# Reading an antibody interface on a DUF2203 protein

A glutamate projects from a loop of the target, a DUF2203 domain-containing protein from Verrucomicrobiae, and the starting antibody Fv grips it by both side chain and backbone. All structures and binding changes here are computed, not measured.

Target: MSLRFKVHYTPTEARALLPDVRNWLDCIENLSENLREIDEEIDKLQTGGLDLGGEWVEARVAVFAEMSLTLREFSSRQIQIKDLERGLIDFPALLDGREVLLCWEKSEDDIVWWHDLESGYADRQPLF

Starting design: VH: QVQLVQSGAEVKKPGASVKVSCKASGYTFTNYFINWMRQAPGQGLEWMGWINPKSGGTTYADKFQGRVTFTLDTSISTAYMELSRLRSDDTAVYYCARDPPTGDDVTEAKWGQGTLVTVSS VL: DVVMTQSPLSLPVTLGQPASISCRSSQSRGNLFYYLYLHWYLQKPGQSPQLLIYLVMMLFWGVPDRFSGSGSGTDFTLKISRVEAEDVGVYYCMQDLDGRLTFGQGTKLEIK

Computed backbone of the complex, before any changes:
Amino acid sequence: MSLRFKVHYTPTEARALLPDVRNWLDCIENLSENLREIDEEIDKLQTGGLDLGGEWVEARVAVFAEMSLTLREFSSRQIQIKDLERGLIDFPALLDGREVLLCWEKSEDDIVWWHDLESGYADRQPLF
Amino acid sequence: QVQLVQSGAEVKKPGASVKVSCKASGYTFTNYFINWMRQAPGQGLEWMGWINPKSGGTTYADKFQGRVTFTLDTSISTAYMELSRLRSDDTAVYYCARDPPTGDDVTEAKWGQGTLVTVSS
Amino acid sequence: DVVMTQSPLSLPVTLGQPASISCRSSQSRGNLFYYLYLHWYLQKPGQSPQLLIYLVMMLFWGVPDRFSGSGSGTDFTLKISRVEAEDVGVYYCMQDLDGRLTFGQGTKLEIK
């Protein structure tokens, strides 16, 4: 009767978003690598007693800004991030009128699993 | 639905031990970690550690290492927290919760109702 | 160990006005994911804590969009654009680092 999500995906609709979801997850991974490199350069400057380069500090701020924009792509579509490092993603859906979550992780080729709202990855059921 | 039901309030003297139970229902008990937290009266939340019901593996917060023990009875889907050598500053409400209260698989956080443990001389 | 410091600890607010709560992590370095595992909880009077915001800024389902989160590095903010009576309670930030959870001290939000 009362639905928790404003948006519900069919399996076809969710699968159509996977190329974009993969790109957004790749962006977050690239930002993680960029931050590590930026922080290594900042550490070198601090250890040497040198003035911090404005360029590196600005680059660091840009990483977090781009991250926020990327996370908004998920939130605006109600795509649920269940484990960011694994790339574990849930899409709200309806199966026989009941709210469920279509479940996918980045290592998987396609969306072939679902689970109840109060369940998670370990309790996934096959789609058929 | 997912529920965690804890044992009732306890009054203990300093130096005693207390064992709080947390009975789970509505899900596959061994698939999710159980976290333990406490909250002293008028104070904030404090994490005590977790137990993995599948493996029996535990992690204890440093403050409680050596005084707290987490155990399980998987046949009745129940987790236990035992705190020994009680002190008056152990007076708190103790909570169990399924999985870390984060976004991973259990972010619809399922906390027990809490168990008040009062330690007084 | 990581220490999470909240400010303010007590926040009286007039209904309909904005509110802002800060949280600072003592974690100074780490990969990006360590900075992201910052979450916000609300404990309403007489209730267990409930998740409001995860991964710094992601609203948990069912949470009104008048709640928002932001953060950069070690400094994080929860905002309520218009406080309602149902928002009363204690707000906690929490950081999860390698499975070890650290809560802030809590911020008690009250209606004036």

Numbering runs sequentially along each chain rather than by an antibody scheme. Binder residues are marked VH or VL; unmarked residues are the target's.

That glutamate is E118, which forms a salt bridge with VH K110 and hydrogen bonds with VH V2 and VH R98. Meanwhile, CDR-L1 and CDR-L2 lay mostly hydrophobic side chains against the target's helices. Each design is compared with its parent, the best design so far.

## CDR-L2 and CDR-H3

Design 1. How would VL M58Q change the interaction with the target?

Result: It is predicted to weaken it. In CDR-L2, VL M58 nestles among L71, F74, S75 and I81. Glutamine keeps S75 and hydrogen-bonds to the L71 backbone, but gives up the hydrophobic packing. A polar amide probably suits this greasy patch poorly, and new polar contacts elsewhere do not make up the difference.

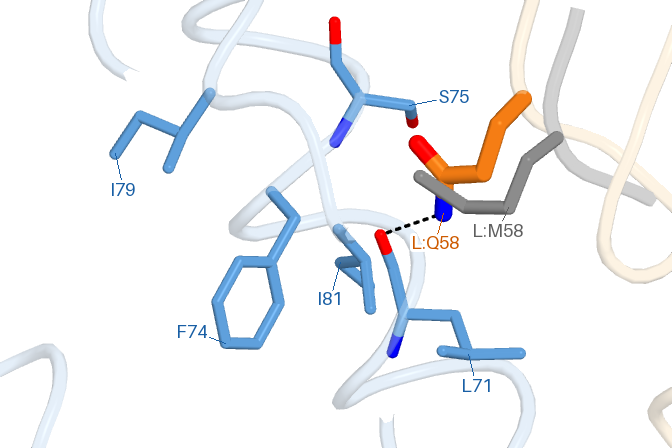
VL M58Q is shown beside L71, F74, S75 and I81, with the old side chain gray, the new one orange and target residues blue. Only one of the repeated predictions is pictured each time, with dashes for its possible hydrogen bonds; only those that persist from model to model count as bonds in the text.

Design 2. Suppose VH D104N is introduced. What happens to binding?

Result: Predicted binding increases, and this design becomes the parent. In CDR-H3, VH D104 lies near D83, another negative charge. Asparagine is similar in size but neutral, and makes no lasting target contact, so the gain plausibly comes from relieving repulsion. Nearby, VH D105 and VH T107 also pick up contacts with K82.

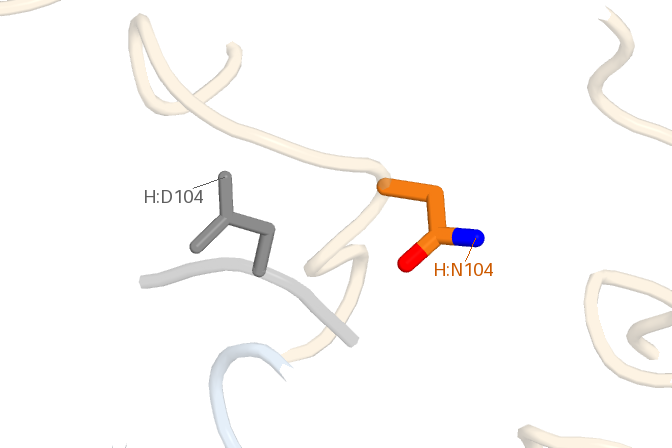
VH D104N is shown with the old binder laid onto the new pose and no target residue close enough to draw.

## CDR-L1 and CDR-H3

Design 3. Would a variant with VL G30S and VL Y37L bind less well than the parent?

Result: Yes, it is predicted to bind far less well. In the parent's CDR-L1, VL G30 only grazes L35 and D39, while VL Y37 lies against E85 and hydrogen-bonds to it. The variant cannot be placed reliably, so its contacts are unknown. Leucine lacks the hydroxyl and serine restricts a flexible backbone; either could be responsible.

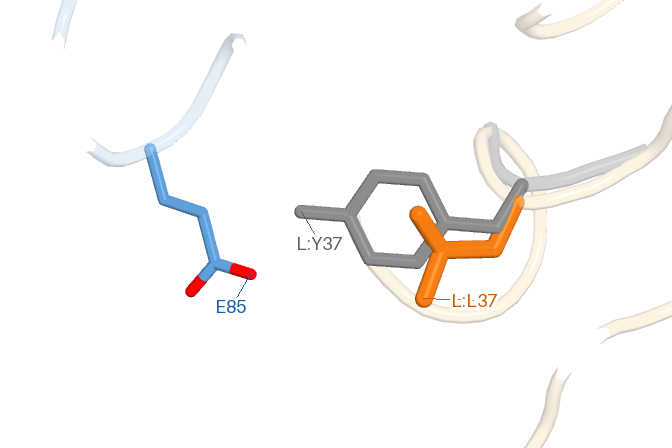
VL Y37L is shown beside E85, with the variant laid onto the parent's pose.

Design 4. What change in predicted affinity results from VH G103Y?

Result: Predicted affinity falls sharply. VH G103 has no persistent target contact and the variant has no dependable pose, so contacts do not explain the loss. CDR-H3 may need glycine's flexibility here, or may lack room for a ring.

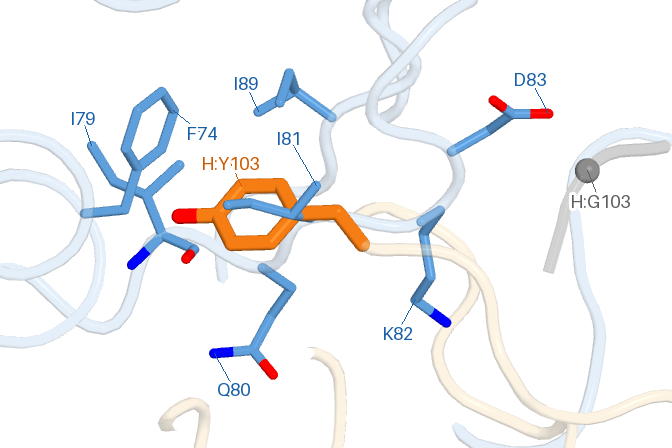
VH G103Y is laid onto the parent's pose near F74, Q80, I81, K82 and D83.

Design 5. How would VH N104R together with VL Y35F change the interaction?

Result: The pair is predicted to strengthen it, and both substitutions pass into the new parent. VH R104 forms a salt bridge with E85, where asparagine had no partner. In CDR-L1, VL F35 keeps the ring's packing against L35 and F64 but loses tyrosine's hydrogen bond to R60, which gains a backbone hydrogen bond with VL S28. The salt bridge is an appealing explanation, though this design cannot apportion the credit.

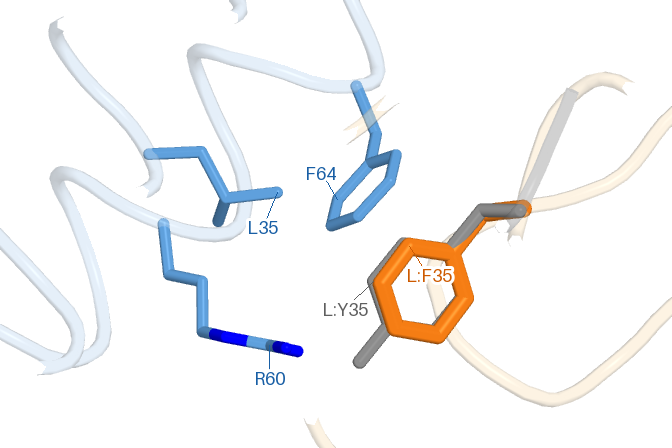
VL Y35F is shown with L35, R60 and F64.

Design 6. If VL F35D is introduced, what happens to binding?

Result: Predicted binding decreases greatly. The ring's contacts with L35 and F64 disappear, and aspartate puts a negative charge near D39. Lost hydrophobic burial and added repulsion probably compound each other.

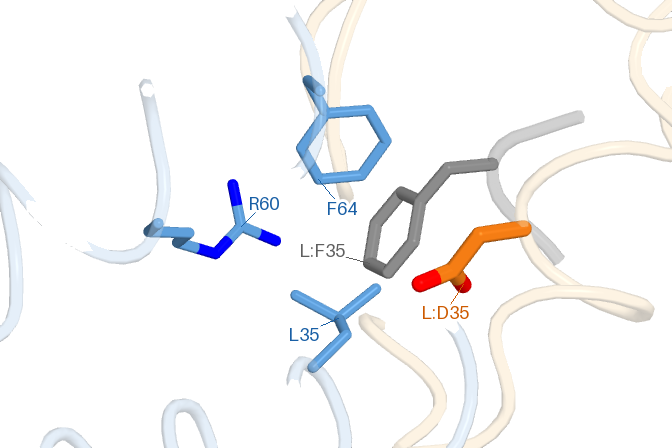
VL F35D is shown with L35, R60 and F64.

Design 7. Would the VH R104D variant bind less well than the parent?

Result: Yes, far less well, according to the prediction. The salt bridge to E85 is lost, as is the hydrogen bond from VH T107 to K82, and aspartate merely brushes K82, D83 and their surroundings. Both asparagine and arginine outperform aspartate here, suggesting that the acidic neighborhood of D83 and E85 disfavors another carboxylate.

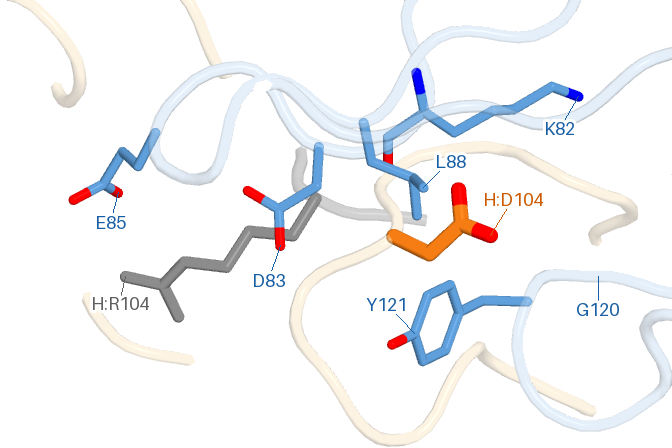
VH R104D is shown among K82, D83, E85, L88, G120 and Y121.

Design 8. How does predicted affinity respond to VL L32M with VL F35I?

Result: Predicted affinity falls. VL M32 keeps leucine's contacts with L31, S32 and L35 but trades F64 for M67. VL I35 holds F64 and loses L35, while VL Y37 lets go of E85. A branched side chain may cover this helical surface less well than a ring, but neither substitution is tested alone.

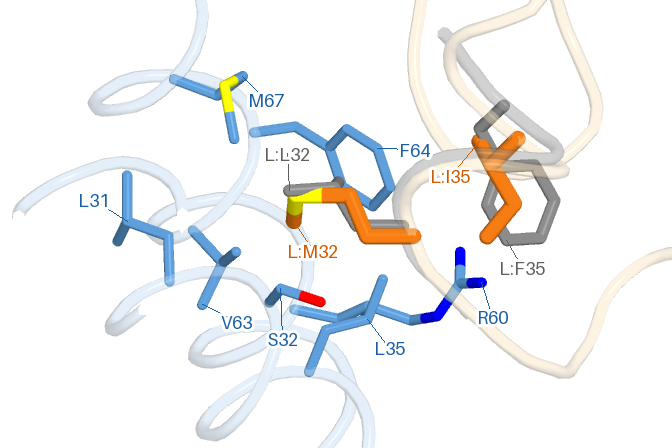
VL L32M and VL F35I are shown against L31, S32, L35, F64 and M67.

## CDR-H1 and the region around CDR-L2

Design 9. How would VH T28R with VL W61Y change the interaction?

Result: It likely would not change it, by prediction, so the parent stays. In CDR-H1, arginine rests against D123, which threonine hardly reaches. In CDR-L2, tyrosine preserves tryptophan's contacts with R4 and F5, and adds packing against L117 and a hydrogen bond to its backbone. Extra contacts need not improve a design, though opposing effects could also be cancelling here.

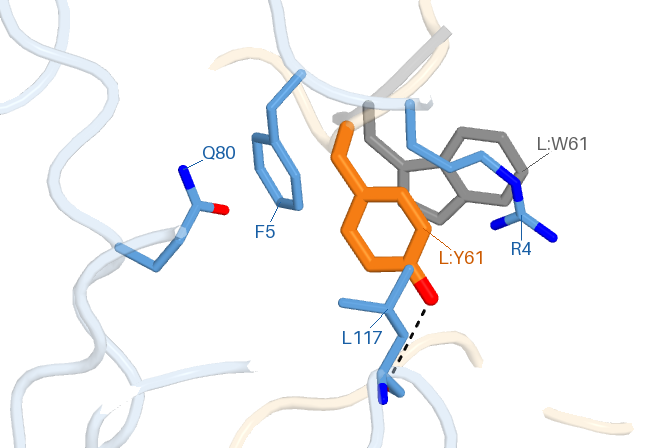
VL W61Y is shown with R4, F5, Q80 and L117.

Design 10. Suppose VL Y54Q is introduced. What happens to binding?

Result: Computed binding decreases steeply. This framework tyrosine beside CDR-L2 only skims Q80 and I81, and glutamine makes no lasting contact, so direct contacts hardly explain the size of the loss. The hydrogen bond from VL Y37 to E85 and the packing of VH Y32 against D123 also vanish, hinting that the ring helps position the surrounding interface.

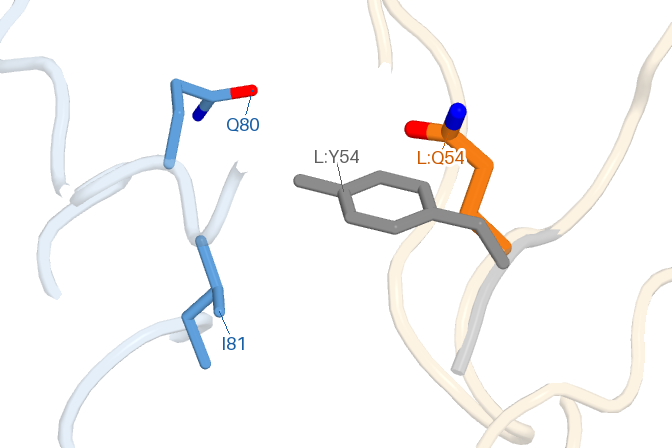
VL Y54Q is shown beside Q80 and I81.

Design 11. Would the VL M57F variant bind less well than the parent?

Result: Yes, it is expected to bind less well. In CDR-L2, VL M57 lies along S68, L71 and R72; phenylalanine keeps S68 and L71 but misses R72. Hydrophobicity alone seems insufficient, and a flexible chain may follow this helix better than a rigid ring.

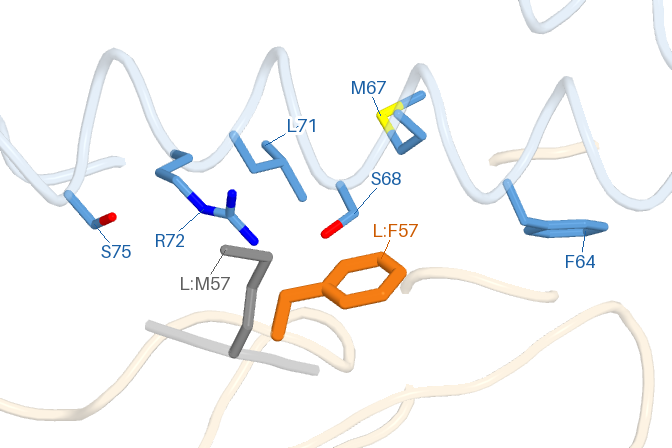
VL M57F is shown along the helix bearing S68, L71 and R72.

## CDR-L1 together with CDR-L2

Design 12. What change in predicted affinity follows from VL F33A with VL M57D?

Result: Predicted affinity falls a long way. In the parent, VL F33 sits against I28, L84 and E85, and VL M57 against S68, L71 and R72. No trustworthy pose emerges for the variant. Removing the ring and placing a charge beside L71 could each be costly, but their effects cannot be separated.

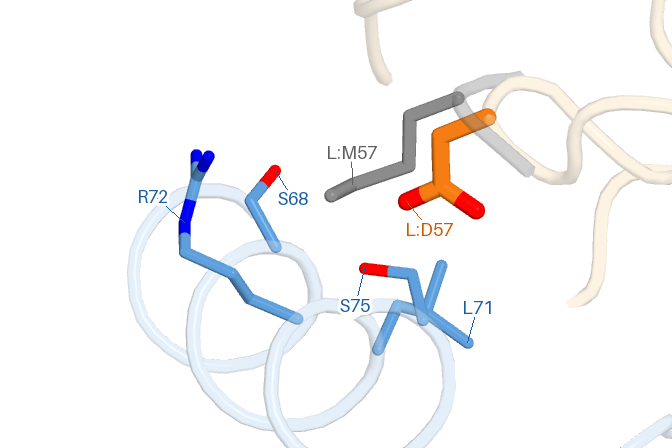
VL M57D is laid onto the parent's pose beside S68, L71, R72 and S75.

Design 13. How would VL R29P with VL M57I change the interaction?

Result: The pair is predicted to weaken it. VL R29 forms salt bridges with D39 and D43, whereas proline has no stable contact and may reshape CDR-L1. VL I57, like phenylalanine before it, retains S68 and L71 but loses R72. Either loss could contribute.

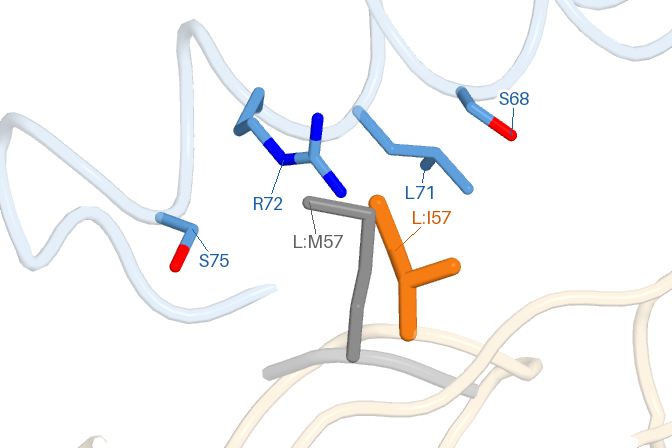
VL M57I is shown with S68, L71, R72 and S75.

## CDR-H3 beside K82

Design 14. If VH D105Y is introduced, what happens to binding?

Result: Predicted binding stays about level, and the parent is kept. Aspartate makes only glancing contact with K82, while tyrosine lies against it. The added packing may simply offset a lost attraction between opposite charges.

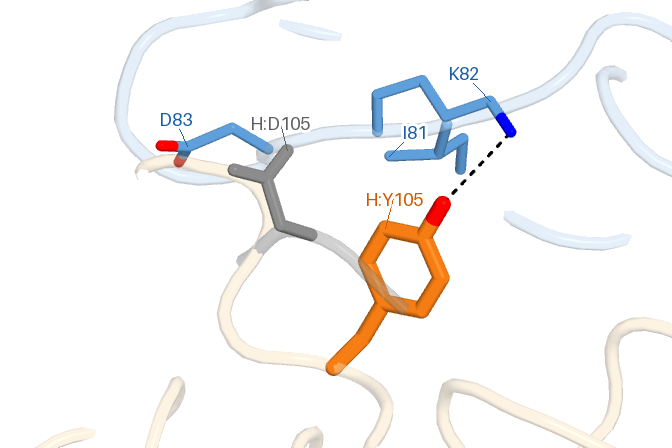
VH D105Y is shown near I81, K82 and D83, with the old binder laid onto the new pose.

## The whole interface

The best overall is design 5, which differs from the start by VH D104R and VL Y35F. It is predicted to bind far better than the start, and its interface is modelled with confidence.

Final design: VH: QVQLVQSGAEVKKPGASVKVSCKASGYTFTNYFINWMRQAPGQGLEWMGWINPKSGGTTYADKFQGRVTFTLDTSISTAYMELSRLRSDDTAVYYCARDPPTGRDVTEAKWGQGTLVTVSS VL: DVVMTQSPLSLPVTLGQPASISCRSSQSRGNLFYFLYLHWYLQKPGQSPQLLIYLVMMLFWGVPDRFSGSGSGTDFTLKISRVEAEDVGVYYCMQDLDGRLTFGQGTKLEIK

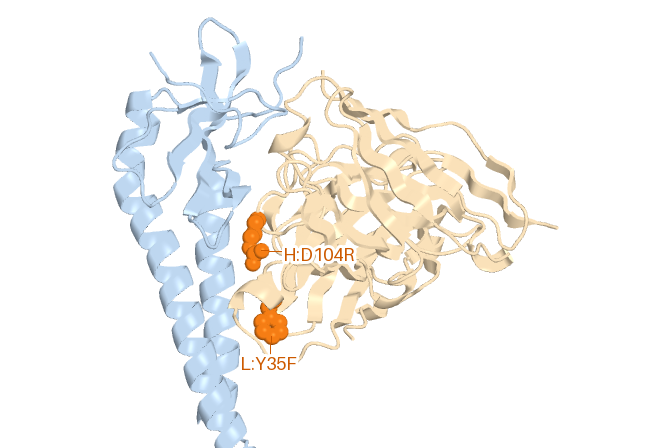
The final complex is shown with the target pale blue, the binder pale orange, and VH R104 and VL F35 as orange spheres.

The predictions favor hydrophobic coverage of the target's helices: an aromatic ring at VL 35 against L35 and F64, and flexible methionines at VL 57 and VL 58 around L71. They also support keeping VL L32 and VL F33 for packing, VL R29 opposite D39 and D43, and VL Y37 against E85, although that evidence comes only from paired substitutions. The VH contacts with E118 persist but are never directly tested.

Near D83 and E85, the predictions favor a neutral or positive side chain at VH 104, with arginine in the best design. VH G103 and VL Y54 appear worth preserving despite their scant direct contact, while VH 28, VH 105 and VL 61 tolerate the changes tried. The predictions argue against acidic side chains at VH 104 or VL 35, bulk at VH 103, a rigid ring at VL 57, and a polar amide at VL 58.